Minibinder designs against epoxyqueuosine reductase

The target is a bacterial epoxyqueuosine reductase.

Target sequence: MAREAGLDLVGIVPAQPARTFDRYEEWLAAGYQGEMAYLARADAVEKRRDPARILPEARTVVAVGLNYHTVPLPPVLRDDPSRGIVASYAWGPDYHDVMLPRLHGLAEAIARATGRPVPYRAYVDTGPVLERDVAARAGLGFVGKNTNLIRPRLGSWFFLGELLLGMELEPLQEPAPAAGTCGRCTRCLDACPTGALVAPYTLDARRCISYLTIELKGPIPRGLRPLMGNRIFGCDICQEVCPWNRRFARPTREAAFRPDREVVAPRLLDLLALDDEGFRRRFAGSPVKRAKRRGLLRNAAVAAGNWGDPSAVPILAALLGDHEALIRGHAAWALGRIATPAARRALEQRRPGEAEDWVRAEIEIALHAG

Starting binder sequence: MEEALDEFFEQMMQYSGSLDEDQLEEVFERFADAALSSGDLTIEDLREFHEEYGDDFGISKEIYEDYLNS

Modelled complex:
């Protein structure tokens, strides 16, 4: 049934309160969600606690997975500081547009088989569901130290989705426990450039490059900017180093996820030159559009500052006049990192006309760093 | 031959966190003896596997080298 719907993994479990909900509450109480305030809303918390708050007649959760792995990021691109690195889940089209229709199709197939309409809700990523908790209960894998779901002998390169059904499917036995753990391995904790994995199984999103480049809408904390390297949208490091992925990952069969070569590791100078229209054209249909021009150019400016090459100074100087304060402030930071006479002159020329207090502070700091 | 290594990888990832160094040495030696004597692995296969994953399992270079010299 799941293969006919074009899904790689399927598991079925009774609709029950989440097993790891107490850990989620502890995580929220620690503030690790950062500026993702929607996770802390009372209604969102209660829906994550109890599936019946989503669908009162919920009896079954069907957890699904879809492999998106294509190729490892080539070292020549990863190590080129003049390029910005995009996380591999975003190399192709928006996965929601692939997975949601398949979940709806699965629900419709179930309704046809029973001869009756079936109440349901379908979610991919954005629903009020503890997806990894559900997937682990349904036997798709185990939650690793990097907080990703890992399927033994397949790895972690798959998207998760859920179907809440208002009917019982076949008498359910609890799935066998997932047959894997991380054992003694600490590669992901050791490799995280920002120390966002504050303990095994615990992520402080406020430090995570994926959060910083995608979910954070404001300025990136100054102390974290040097640690981001050239990563501009998402981060794969904790999955790339994982032995489960290194030994077992295999290419997806899903043709829709074929990488767009223009998205994988674009040149920073090309990105920094995008105006609003250019951004919209270049990232139409790509998950990268979620960062918007203001977010992506913020991230690219940080990467250009970490690159440190004087060739970025002309475009960064032009960005000191951009209509987005977010871009101006990070361009100022990047110019301070490059610290050439031309970069200093650009900062001094912009300073008198800068109306935003926090951007003016960035300019002042950049001039004193230099 | 890859299936024997895949199975050992999975077992070590599953259980190595609950084993002390002496237990790890014993488990490694039993696996290596069985796999080499059956012909499923060569010594070079075992070396490459240890170089990639030994640290993740807690199988020290000393344990590996002592085994090969015995």
């Amino acid at each position: 049934m799941a293969r006919e719907a074009g899904l790689d993994l399927v598991g079925i479990v009774p609709a029950q309160p989440a097993r790891t909900f107490d850990r989620y509450e502890e995580w929220l109480a620690a503030g690790y969600q950062g500026e993702m305030a929607y996770l802390a809303r009372a209604d969102a918390v209660e829906k994550r606690r109890d599936p019946a708050r989503i669908l009162p007649e919920a009896r079954t959760v069907v957890a699904v997975g879809l492999n998106y792995h294509t190729v490892p990021l080539p070292p020549v691109l990863r190590d080129d500081p003049s390029r910005g690195i995009v996380a591999s889940y975003a190399w192709g089209p928006d996965y929601h547009d692939v997975m949601l229709p398949r979940l709806h199709g699965l629900a419709e197939a179930i309704a046809r088989a029973t001869g009756r309409p079936v109440p349901y809700r379908a979610y991919v990523d954005t629903g009020p569901v503890l997806e990894r908790d559900v997937a682990a209960r349904a036997g798709l894998g185990f939650v690793g130290k990097n907080t990703n779901l890992i399927r033994p002998r397949l790895g972690s390169w798959f998207f998760l989705g859920e179907l809440l059904l208002g009917m019982e499917l076949e008498p359910l036995q609890e799935p066998a426990p997932a047959a894997g753990t991380c054992g003694r391995c600490t590669r992901c904790l050791d490799a995280c450039p920002t120390g966002a994995l504050v303990a095994p199984y615990t992520l402080d999103a406020r430090r995570c490059i994926s959060y910083l480049t995608i979910e954070l809408k404001g300025p990136i904390p100054r102390g974290l900017r040097p640690l981001m390297g050239n990563r501009i949208f998402g981060c794969d490091i904790c999955q790339e180093v994982c032995p489960w992925n290194r030994r077992f990952a295999r290419p997806t069969r899903e043709a829709a996820f074929r990488p767009d070569r223009e998205v994988v590791a674009p040149r920073l100078l090309d990105l920094l030159a995008l105006d609003d229209e250019g951004f919209r054209r270049r990232f139409a249909g790509s998950p990268v559009k979620r960062a918007k021009r203001r977010g992506l150019l913020r991230n690219a400016a940080v990467a250009a500052g970490n690159w440190g090459d004087p060739s970025a100074v002309p475009i960064l100087a032009a960005l000191l006049g951009d209509h987005e304060a977010l871009i101006r402030g990070h361009a100022a930071w990047a110019l301070g990192r490059i610290a050439t006479p031309a970069a200093r002159r650009a900062l001094e020329q912009r300073r008198p006309g800068e109306a935003e207090d926090w951007v003016r502070a960035e300019i002042e700091i950049a001039l004193h760093a230099g | 031959m890859e299936e024997a290594l895949d199975e050992f990888f999975e077992q070590m990832m599953q259980y190595s966190g609950s084993l002390d160094e002496d237990q790890l040495e014993e488990v490694f030696e039993r696996f290596a003896d069985a796999a080499l004597s059956s012909g499923d692995l060569t010594i070079e296969d075992l070396r490459e596997f240890h170089e990639e994953y030994g640290d993740d399992f807690g199988i020290s270079k000393e344990i590996y080298e002592d085994y090969l010299n015995s």

All structures and binding effects described here are computed, and none has been measured.

Design 1. With F8Y, in helix 1 of the binder, predicted binding is stronger. Neither the phenylalanine nor the tyrosine keeps a lasting contact with the target. Elsewhere, binder S16 gains a hydrogen bond to the backbone of target R184, and binder E52 gains a salt bridge with target R187. The added hydroxyl may act indirectly, through the way the binder's helices settle, but the contacts do not show how. F8Y becomes part of the parent sequence, the best so far, on which the next replacement is made.

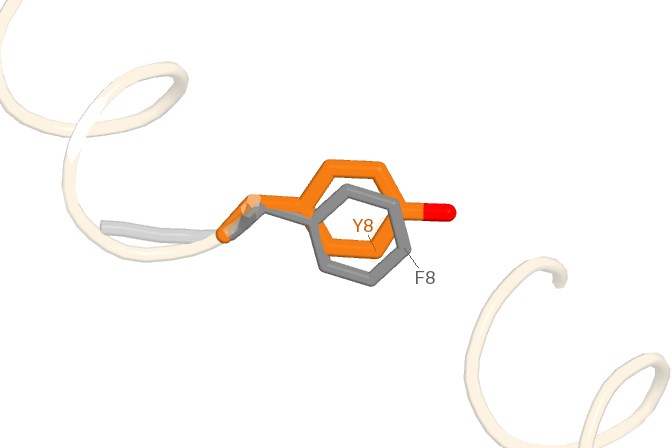
F8Y, with no target residue near enough to draw; in the close-ups the old side chain is gray, the new one orange and target residues blue. Throughout, dashed lines are the polar contacts of just the one model drawn; the description keeps to bonds found in a majority of the models.

Design 2. M13G, in helix 1, is predicted to bind far more weakly. In the parent, the methionine lies against target C182, P243 and W244, while its backbone hydrogen-bonds to target T181 and to the backbone of G183. With glycine, the model cannot place the binder reliably. Losing the side chain probably empties a central hydrophobic contact, and glycine may also loosen the helix that presents those backbone groups. M13 stays.

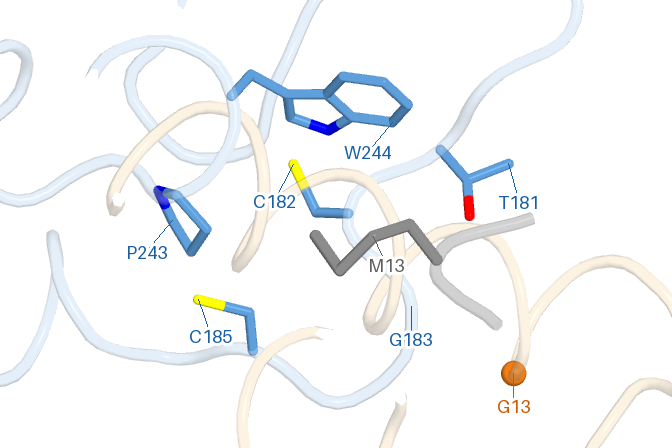
M13G laid onto the parent's pose, with target T181, C182, G183, C185, P243 and W244.

Design 3. L5Y makes the binder much less likely to bind, by the model. The leucine, in helix 1, only grazes target R247, and the tyrosine variant has no dependable bound structure. So faint a contact does not explain the loss. The leucine may instead support the binder's own fold, in a space that suits a large ring poorly. The parent sequence is unchanged.

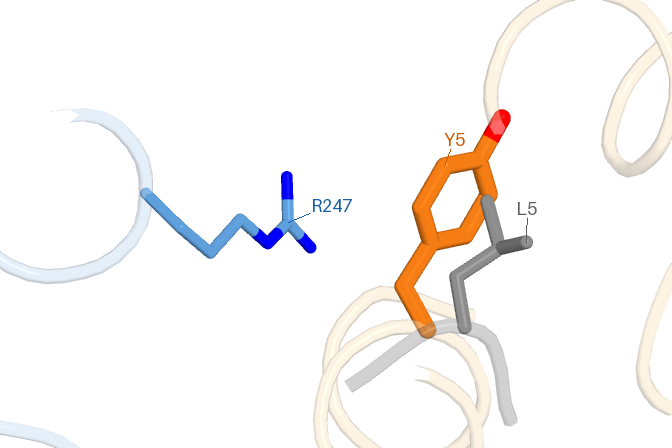
L5Y beside target R247.

Design 4. For L5R+L19F, predicted binding is much weaker. In the parent, L5 just brushes target R247, and L19, in the loop after helix 1, hydrogen-bonds to target R184 through its backbone. The variant's placement on the target is uncertain. An arginine near R247 could be repelled, and a phenylalanine could shift the loop, but the effects cannot be separated. Given design 3, losing L5 might be enough by itself. Neither replacement is kept.

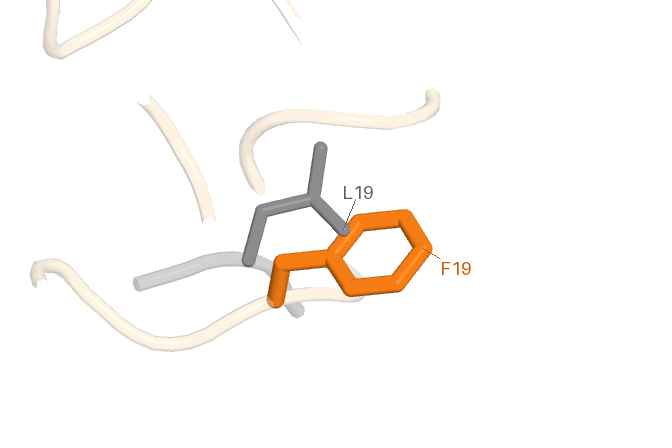
L19F, from L5R+L19F, with no target residue near enough to draw.

Design 5. The pair D6M+Y53W is predicted to bind far more weakly. Binder D6, in helix 1, forms a salt bridge with target R247 and rests against F248, while binder Y53, in helix 3, lies against target P243 and R247. The model finds no convincing arrangement for the variant. Methionine gives up a polar partner for R247, and tryptophan may be too bulky for the tyrosine's place. Either or both could be responsible, and both are dropped.

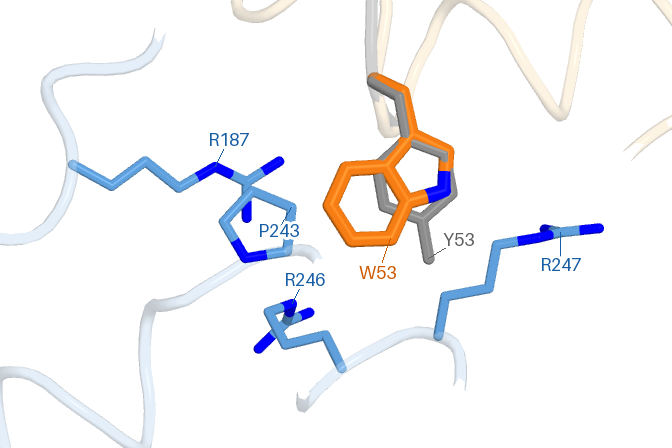
Y53W, from D6M+Y53W, laid onto the parent's pose, with target R187, P243, R246 and R247.

Design 6. E10L, in helix 1, leaves predicted binding about the same. The glutamate forms a salt bridge with target R153 and leans on W244. Leucine makes nonpolar contact with both, and binder E7 picks up a salt bridge with R153. Position 10 therefore seems not to need a charge, perhaps because hydrophobic contact and the neighboring glutamate make up for it. The parent sequence retains E10.

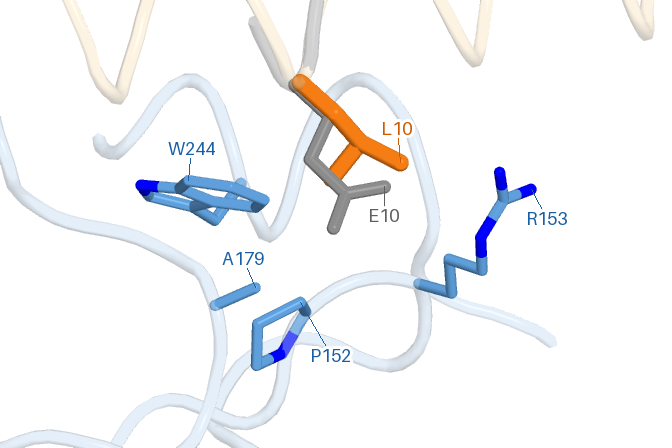
E10L among target P152, R153, A179 and W244.

Design 7. S16A+G17S, at the end of helix 1, is predicted to bind more tightly. Alanine 16 gives up the serine's hydrogen bond to the backbone of target R184, but keeps its own backbone bond to that residue and now lies against G183 as well as R184. Position 17, which as glycine only skims target G183 and R184, meets T181 as serine. Elsewhere, binder D56 gains a backbone-to-backbone hydrogen bond with R184, while binder M13 loses its bond with G183 and binder L24 eases away from R184. The helix end may fit this target loop better with alanine and serine, though neither replacement can be credited alone. Both join F8Y in the parent sequence.

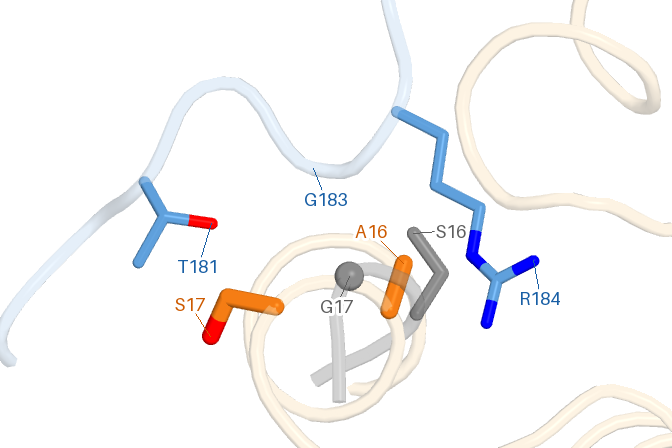
S16A+G17S with target T181, G183 and R184.

Design 8. With D6N, predicted binding is essentially unchanged. Asparagine keeps the aspartate's contacts with target R153 and F248, and trades the salt bridge with R247 for a hydrogen bond. A neutral polar group of the same size appears to serve as well as the charge. D6 remains in the parent sequence.

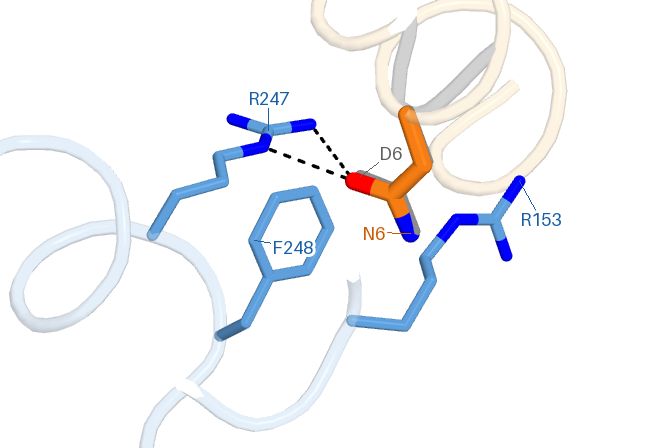
D6N with target R153, R247 and F248.

Design 9. L24Q, in helix 2, is far less likely to bind, by the model. The leucine has only a marginal contact with target R184, yet the glutamine variant cannot be positioned with any certainty. That contact alone hardly accounts for the result. A polar amide may disturb hydrophobic packing within the binder that holds its helices in place. L24 is retained.

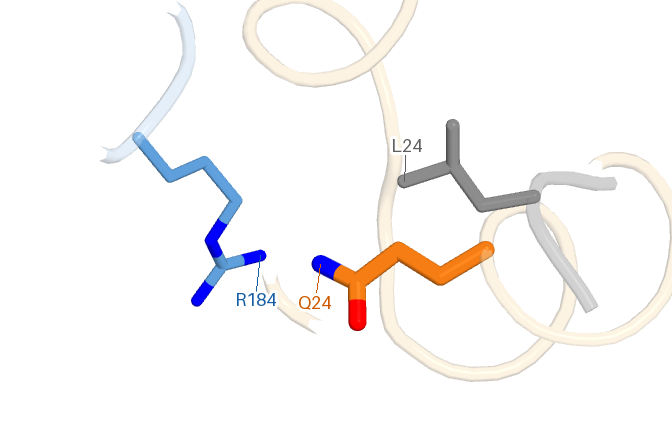
L24Q near target R184.

Design 10. Predicted binding is much weaker with Y53L. The tyrosine lies against target P243 and R247, and leucine yields no reliable complex. A flat aromatic ring suits both a proline ring and an arginine side chain, and the shorter, branched leucine probably cannot cover the same surface. Tryptophan also fares badly in design 5, although there it comes with D6M. The parent sequence keeps Y53.

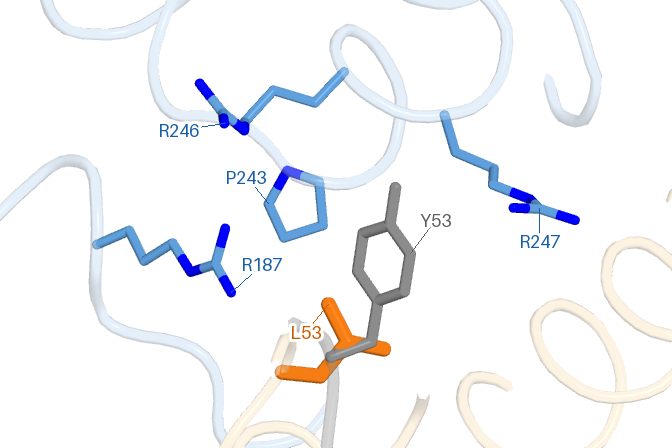
Y53L with target R187, P243, R246 and R247.

Design 11. E7K, in helix 1, makes no appreciable difference to predicted binding. Glutamate and lysine alike sit at the fringe of target R153. Tolerance of a charge reversal suggests that position 7 contributes little in this parent, despite its salt bridge in design 6. The replacement is not carried forward.

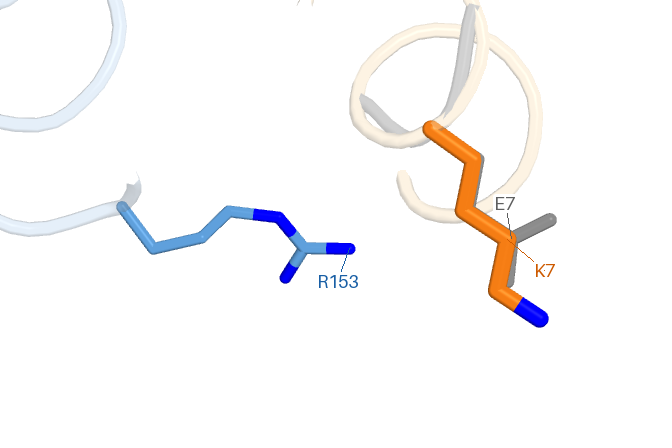
E7K near target R153.

Design 12. The M13L variant is predicted to bind much more weakly. Leucine still reaches target W244, but loses the methionine's contact with C182 and the backbone hydrogen bond to T181. Binder Q14 comes to rest on T181, and binder D56 loses a backbone-to-backbone hydrogen bond with target C185. Taken with design 2, this suggests that the site needs methionine's length and flexibility to span C182 and W244, and that hydrophobicity alone is insufficient. M13 stays.

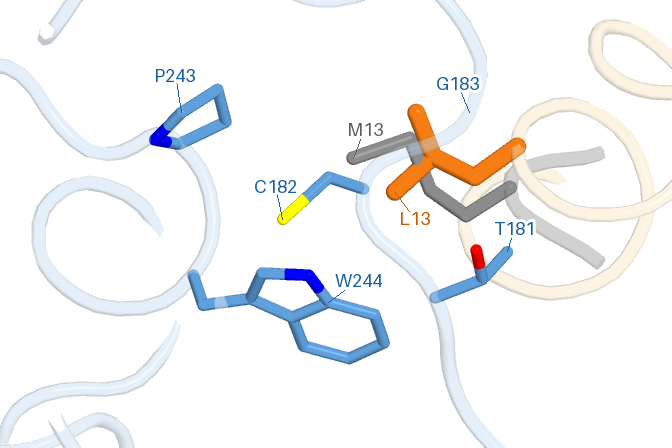
M13L with target T181, C182, G183, P243 and W244.

Design 13. With E10I, predicted binding is stronger. Isoleucine gives up the salt bridge with target R153, keeps contact with R153 and W244, and adds F248. Meanwhile, binder D6 loses contact with R153, and binder F9 with R247. Leucine in design 6 does not reach F248 and brings no gain, so isoleucine's branching close to the backbone may fit this aromatic patch better. That comparison is imperfect, because design 6 lacks S16A+G17S. E10I enters the parent sequence.

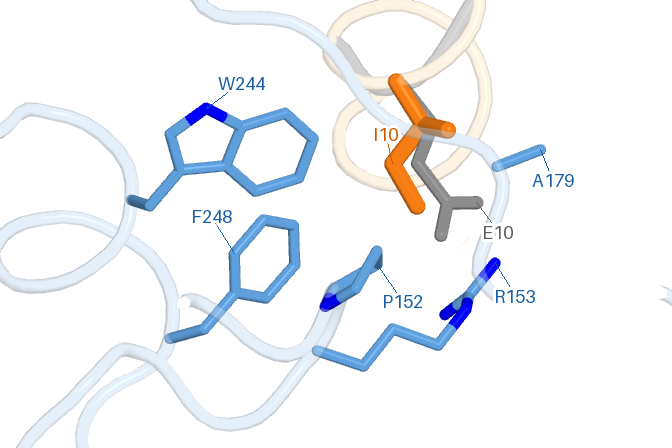
E10I among target P152, R153, A179, W244 and F248.

Design 14. D6N, now alongside I10, is predicted to bind about as well as the parent. The salt bridge with target R247 again becomes a hydrogen bond, and contact with F248 persists. As in design 8, the charge appears dispensable when a polar contact remains. D6 is kept.

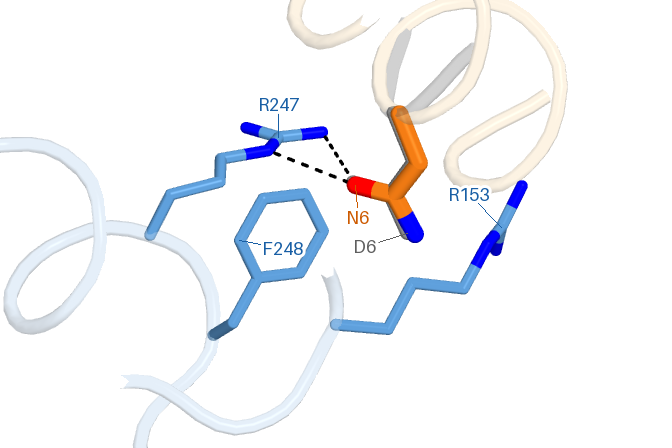
D6N with target R153, R247 and F248.

The best design overall is design 13, which carries F8Y+E10I+S16A+G17S. It is predicted to bind far more tightly than the starting binder, and the model is confident of its interface.

Final binder sequence: MEEALDEYFIQMMQYASSLDEDQLEEVFERFADAALSSGDLTIEDLREFHEEYGDDFGISKEIYEDYLNS

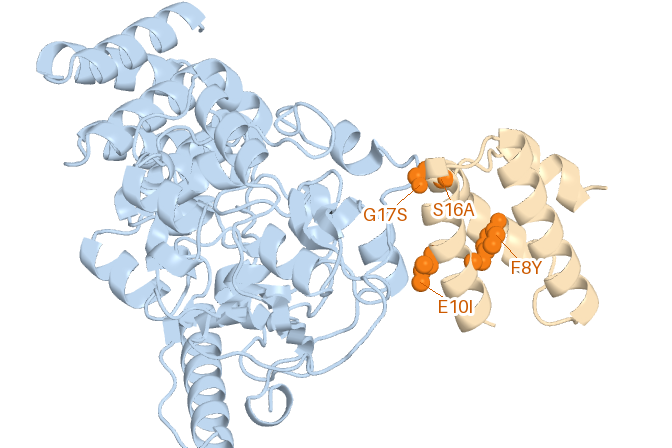
The whole final complex, with the target pale blue, the binder pale orange and the side chains that differ from the start as orange spheres.

For this target, the predictions favor a hydrophobic face on helix 1, with binder F9, I10 and M13 gathered around target W244. Position 13 does best with a long, flexible methionine that reaches C182, and position 10 with an isoleucine that reaches F248. On helix 3, they favor tyrosine at 53 against target P243 and R247. Alanine 16 and serine 17 are favored as a pair beside the target loop from T181 to R184, and tyrosine at 8 helps for reasons the contacts leave unclear.

Around this center, acidic binder residues meet target arginines: E2 and D6 pair with R247, E52 with R187 and R246, and D56 with R187. Position 6 accepts aspartate or asparagine, while the other acids, like F9 and F49 (which rests on R247), are untested. Position 7 tolerates either charge. The predictions argue against glycine or leucine at 13, leucine at 53, and the pairs L5R+L19F and D6M+Y53W. They also disfavor tyrosine at 5 and glutamine at 24, where the leucines scarcely meet the target but may hold the binder in shape.